# Editing a nanobody against a Burkholderia DUF2188 protein

Target, a DUF2188 domain-containing protein from the Burkholderia cepacia complex: MDHDSFRVGDHEYRFNAVPLTDGGWTTSIVHIDHGKFPPNEQRVDGSKRFATEDDARAHAEVMAHDLAKRQLDETHE

Starting binder, a 114-residue nanobody: QVQLVESGGGLVQAEGSLRLSCLVSGDGVDLNFLGWYRQAPGKQREFVARILLSSNIDYADSVRGRFTISKDNSKKTLYLQMGSLQPEDTAVYYCRLVFGRIYWGQGTQVTVSS

The target site combines a helical face (A58, E61, V62, H65, A68, K69, L72), strand residues (S5 to V8, F15) and loop residues H3 and G9. Numbering is sequential along each chain, with no antibody scheme.

Every structure and binding outcome here comes from computation, and nothing was measured. Each round edits the binder and compares it with the incumbent, the best design so far. The first incumbent is the starting nanobody, which has no reliable docked position.

## Round 1: D30G, F33L, N56I, R96T

D30G and F33L in CDR1, N56I in CDR2 and R96T in CDR3 are together predicted to weaken binding. They remove two charges, an aromatic ring and an amide. Neither design docks convincingly, so contacts cannot explain the loss.

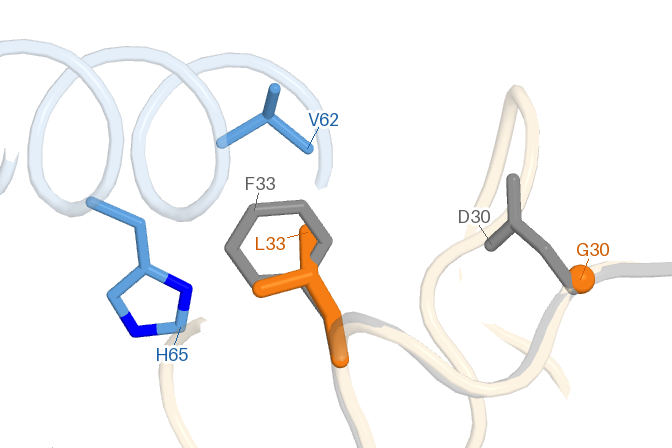
F33L and D30G near target V62 and H65, with the old binder overlaid on the new pose (old side chains gray, new orange, target blue). Only one of the repeated predictions is pictured each time, with dashes for its possible hydrogen bonds; the text follows the consensus of the predictions, so the two can differ.

## Round 2: F33Y

F33Y in CDR1 is predicted to be deleterious. It adds a hydroxyl to the ring, but the binder's placement stays uncertain, so the cause is unclear.

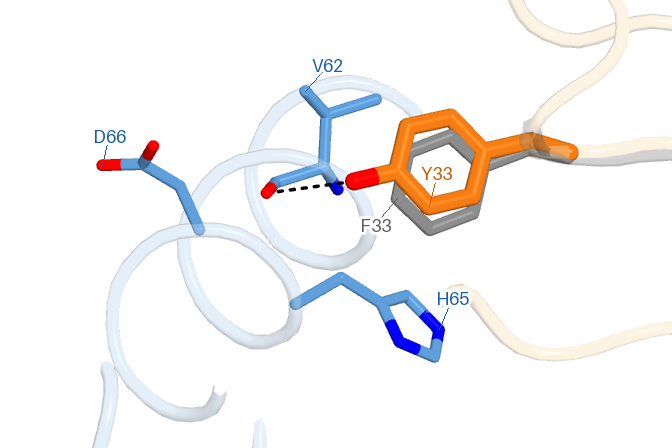
F33Y near target V62, H65 and D66, with the old binder overlaid on the new pose.

## Round 3: N32T

N32T in CDR1 is predicted to be neutral. Trading an amide for a branched hydroxyl side chain still yields no dependable pose, and the incumbent stays.

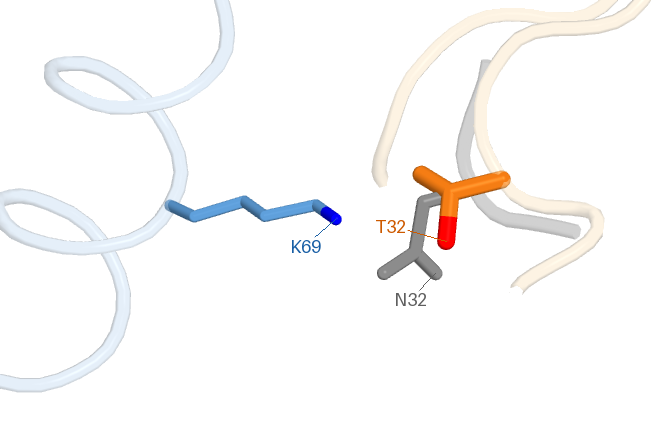
N32T near target K69.

## Round 4: R50H, R96Y, G100H, R101Q

With R50H in CDR2 and R96Y, G100H and R101Q in CDR3, the variant is expected to be a weaker binder. It sheds three arginines, but without a trustworthy complex the loss cannot be traced to them.

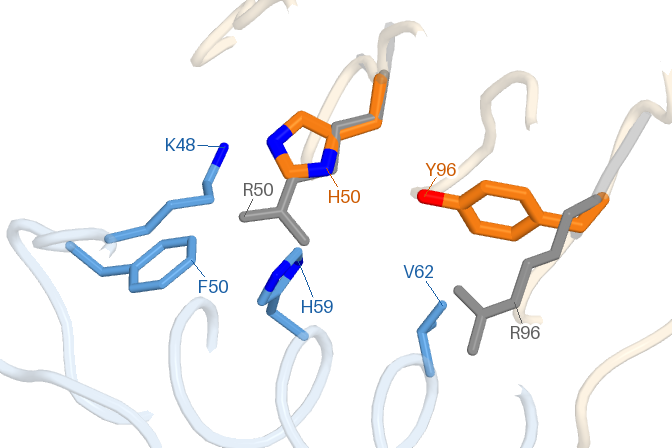
R50H and R96Y near target K48, F50, H59 and V62, with the old binder overlaid on the new pose.

## Round 5: N56D

N56D in CDR2 is predicted to leave binding about the same. The added negative charge does not settle the docking, so the starting sequence remains the incumbent.

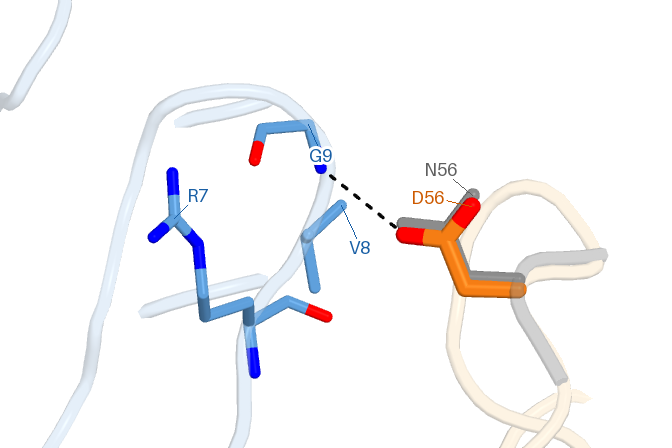
N56D near target R7, V8 and G9.

## Round 6: N32T, F33Y, L53P, S54G

N32T and F33Y in CDR1, combined with L53P and S54G in CDR2, are predicted to strengthen binding greatly. All four carry forward.

A well-defined complex now appears. Binder T32 hydrogen-bonds to target H65. Binder Y33 lies against target F6, E61 and H65 and hydrogen-bonds to E61. In CDR2, P53 nestles against target V8, H65 and A68, while G54 just grazes V8 and L72.

Neither CDR1 edit helped alone. Rigid proline beside flexible glycine may shape CDR2 to fit between strand and helix, but this round cannot divide the credit.

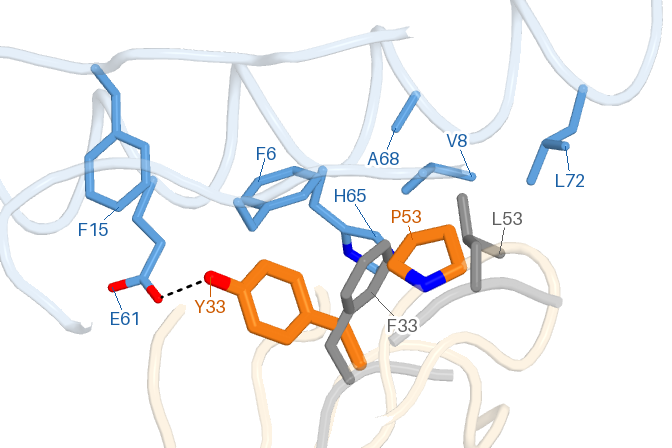
L53P and F33Y among target F6, V8, F15, E61, H65, A68 and L72.

## Round 7: D30N, Y33F, L52F, R96P

D30N and Y33F in CDR1, L52F in CDR2 and R96P in CDR3 are predicted to be strongly deleterious as a set.

In the incumbent, binder D30 and R96 form salt bridges with target K69 and E61 respectively, and binder L52 rests on target F6. The edits remove both charges, enlarge L52 and strip the hydroxyl from Y33. The pose becomes unreliable, with no single edit clearly responsible.

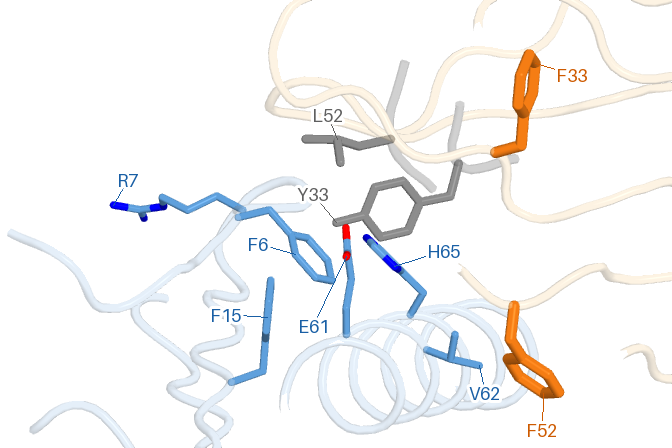
Y33F and L52F near target F6, R7, F15, E61, V62 and H65.

## Round 8: Y33S

Y33S in CDR1 is predicted to be roughly neutral, and the incumbent keeps tyrosine.

Serine gives up the contacts with target F6 and E61 but touches and hydrogen-bonds to H65. Binder T32 and P53 trade their H65 interactions for contact with K69, and binder V98 leaves E61. This rearrangement apparently compensates for the missing ring.

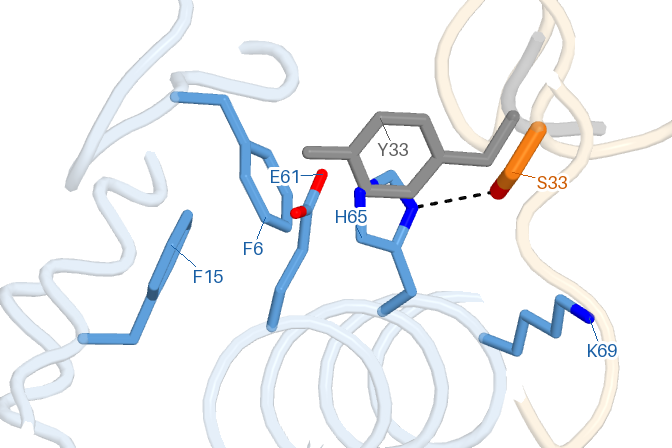
Y33S near target F6, F15, E61, H65 and K69.

## Round 9: G100S

G100S in CDR3 is predicted to strengthen binding and joins the incumbent. Both glycine and serine only brush target V62, so contacts do not explain the gain. Serine might restrain the loop's flexibility.

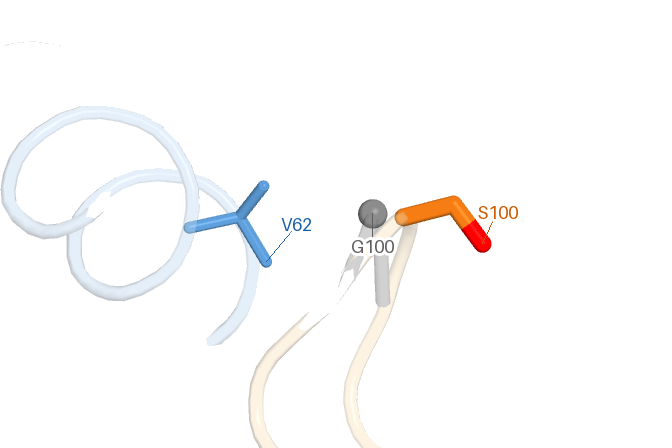
G100S beside target V62.

## Round 10: R96L

R96L in CDR3 is predicted to weaken binding sharply. Leucine cannot replace arginine's salt bridge to target E61, and the model no longer places the binder reliably. As a lone edit, it suggests that this charge pair anchors the interface.

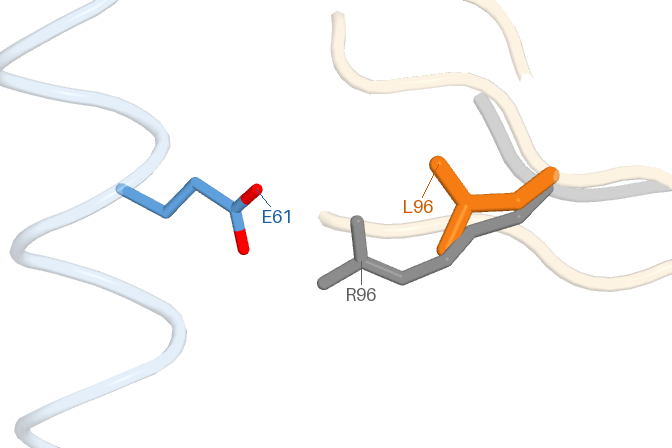
R96L near target E61, with the variant overlaid on the earlier design's pose.

## Round 11: T32N

Reverting CDR1 with T32N gives what is expected to be a much weaker binder. Threonine's hydrogen bond to target H65 disappears, and asparagine finds no consistent partner. Binder Y33 also loses target E61, while binder P53 exchanges H65 for L72.

Threonine seems to hold its neighbors in register. It made no apparent difference in round 3, so its value probably depends on the surrounding edits.

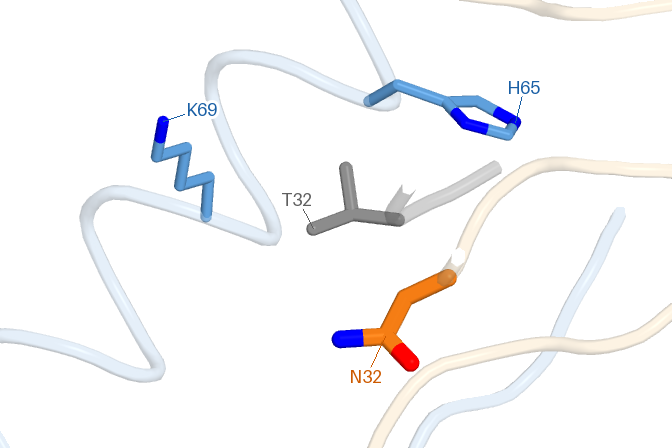
T32N near target H65 and K69.

## Round 12: Y33K

Y33K in CDR1 is predicted to be highly deleterious. The ring that lay against target F6, E61 and H65 is gone, and the docking turns uncertain. Since serine was tolerated, ring loss alone is an unlikely explanation. A long, charged side chain may fit poorly in this partly hydrophobic spot, even with E61 nearby.

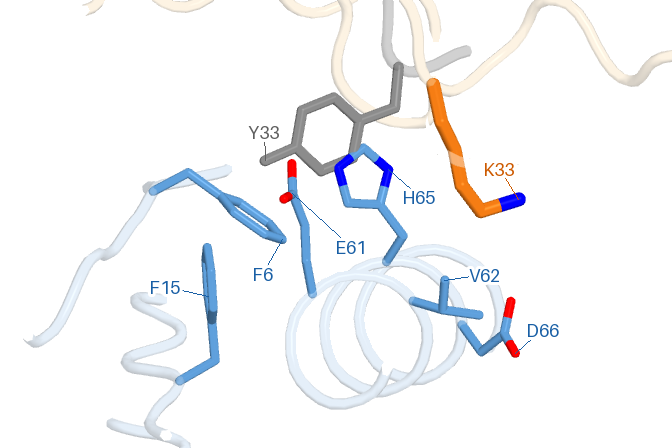
Y33K near target F6, F15, E61, V62, H65 and D66.

## Round 13: N56Y

N56Y in CDR2 is predicted to be beneficial and carries forward. Asparagine hydrogen-bonded to the backbone of target R7, whereas tyrosine lies across V8 and G9. Glycine has no side chain, which plausibly lets a flat ring approach closely and bury enough surface to outweigh the lost bond.

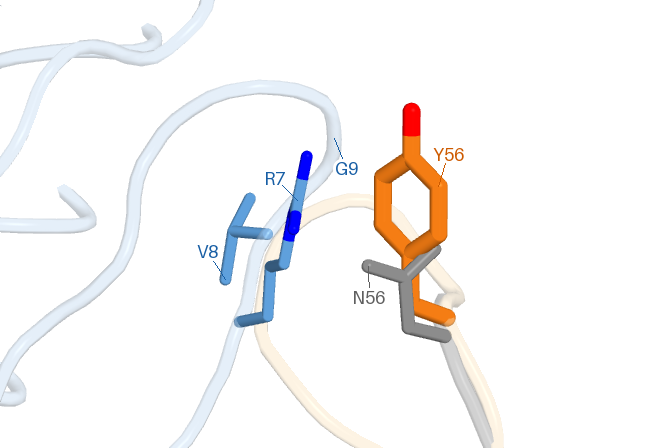
N56Y beside target R7, V8 and G9.

## Round 14: D30S

D30S in CDR1 is predicted to weaken binding. Aspartate's salt bridge with target K69 gives way to a glancing contact from serine. The negative charge appears useful, although the pose survives without it.

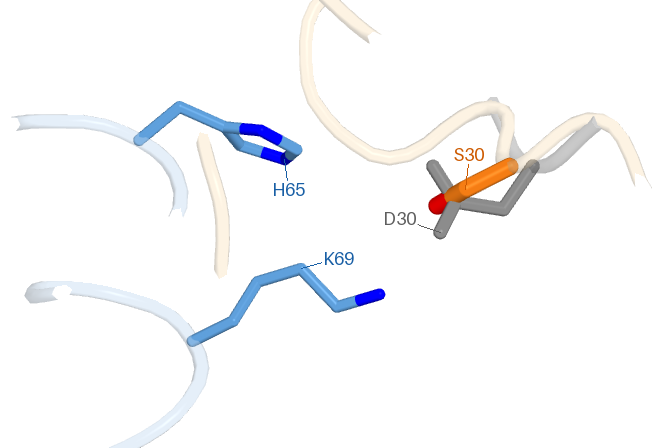
D30S near target H65 and K69.

## Round 15: D30S, Y33Q, L52Y, I102V

Combining D30S and Y33Q in CDR1, L52Y in CDR2 and I102V in CDR3 is predicted to weaken binding substantially, and leaves no credible pose.

The edits remove the charge facing target K69, change both side chains resting on F6, and shorten the isoleucine that covered A58 and E61. D30S alone was less harmful, so the others probably add to the damage.

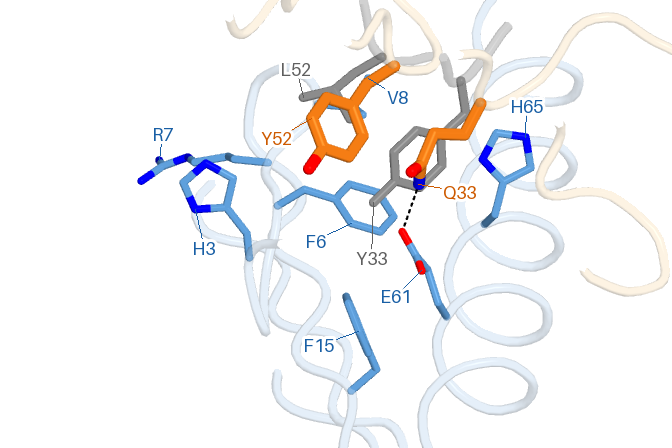
Y33Q and L52Y near target H3, F6, R7, V8, F15, E61 and H65.

## Round 16: T32Q

The CDR1 variant T32Q is expected to be a weaker binder. Glutamine leans on target K69 instead of hydrogen-bonding to H65. Both amides tried here miss that bond, suggesting that threonine's short hydroxyl side chain has the better geometry.

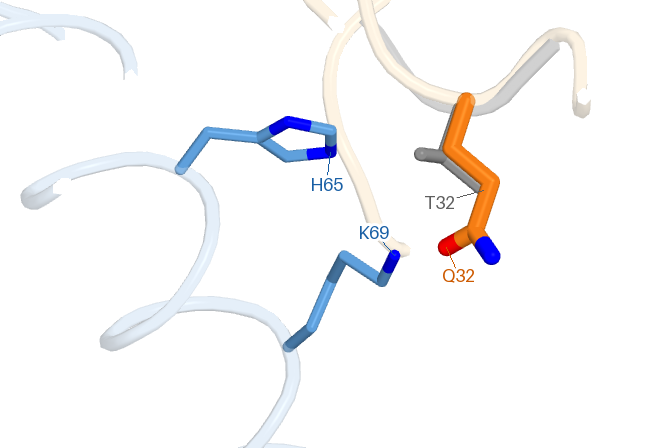
T32Q near target H65 and K69.

## Round 17: Y33D, L52M, G54S, Y56V

Y33D in CDR1, with L52M, G54S and Y56V in CDR2, is predicted to be severely deleterious. The docking is again uncertain.

Aspartate may be repelled by target E61, and valine offers less surface to V8 and G9. Methionine alters the side chain on F6, while serine adds bulk near L72. Their separate effects are unknown.

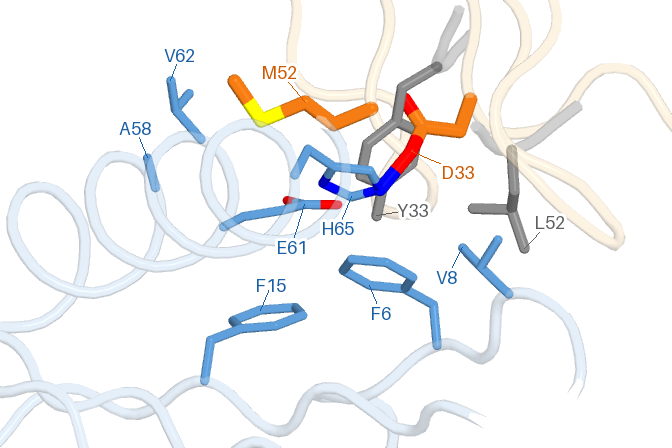
Y33D and L52M near target F6, V8, F15, A58, E61, V62 and H65.

## What this target wants from a binder

The best design is the incumbent from round 13. It carries N32T, F33Y, L53P, S54G, N56Y and G100S, has a confidently modelled interface, and is expected to be a far stronger binder than the start.

Final sequence: QVQLVESGGGLVQAEGSLRLSCLVSGDGVDLTYLGWYRQAPGKQREFVARILPGSYIDYADSVRGRFTISKDNSKKTLYLQMGSLQPEDTAVYYCRLVFSRIYWGQGTQVTVSS

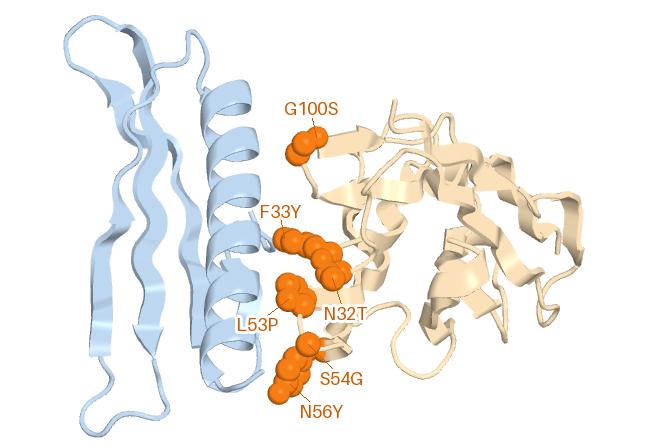
The final complex, with the target pale blue, the binder pale orange and side chains that differ from the start as orange spheres.

Along the target helix, the predictions favor complementary charges around a short hydrogen-bonding residue: binder R96 for target E61, D30 for K69, and T32 for H65. At binder position 33, tyrosine spans helix and strand, though serine did about as well.

Toward the strand, they favor an aromatic ring at binder position 56 over target V8 and G9, plus the P53 and G54 pair, whose individual roles are unresolved. In CDR3, serine is preferred to glycine at position 100.

Other binder residues contribute contacts but were never tested alone. L52 rests on target F6, F47 and R50 meet H3, and R50 hydrogen-bonds to the S5 backbone. V98 and I102 supply hydrophobic packing along the helix, with V98 also bonding to H65 through its backbone.

The predictions argue against removing the binder's charge at 96 or 30, placing an amide at 32, or putting lysine at 33.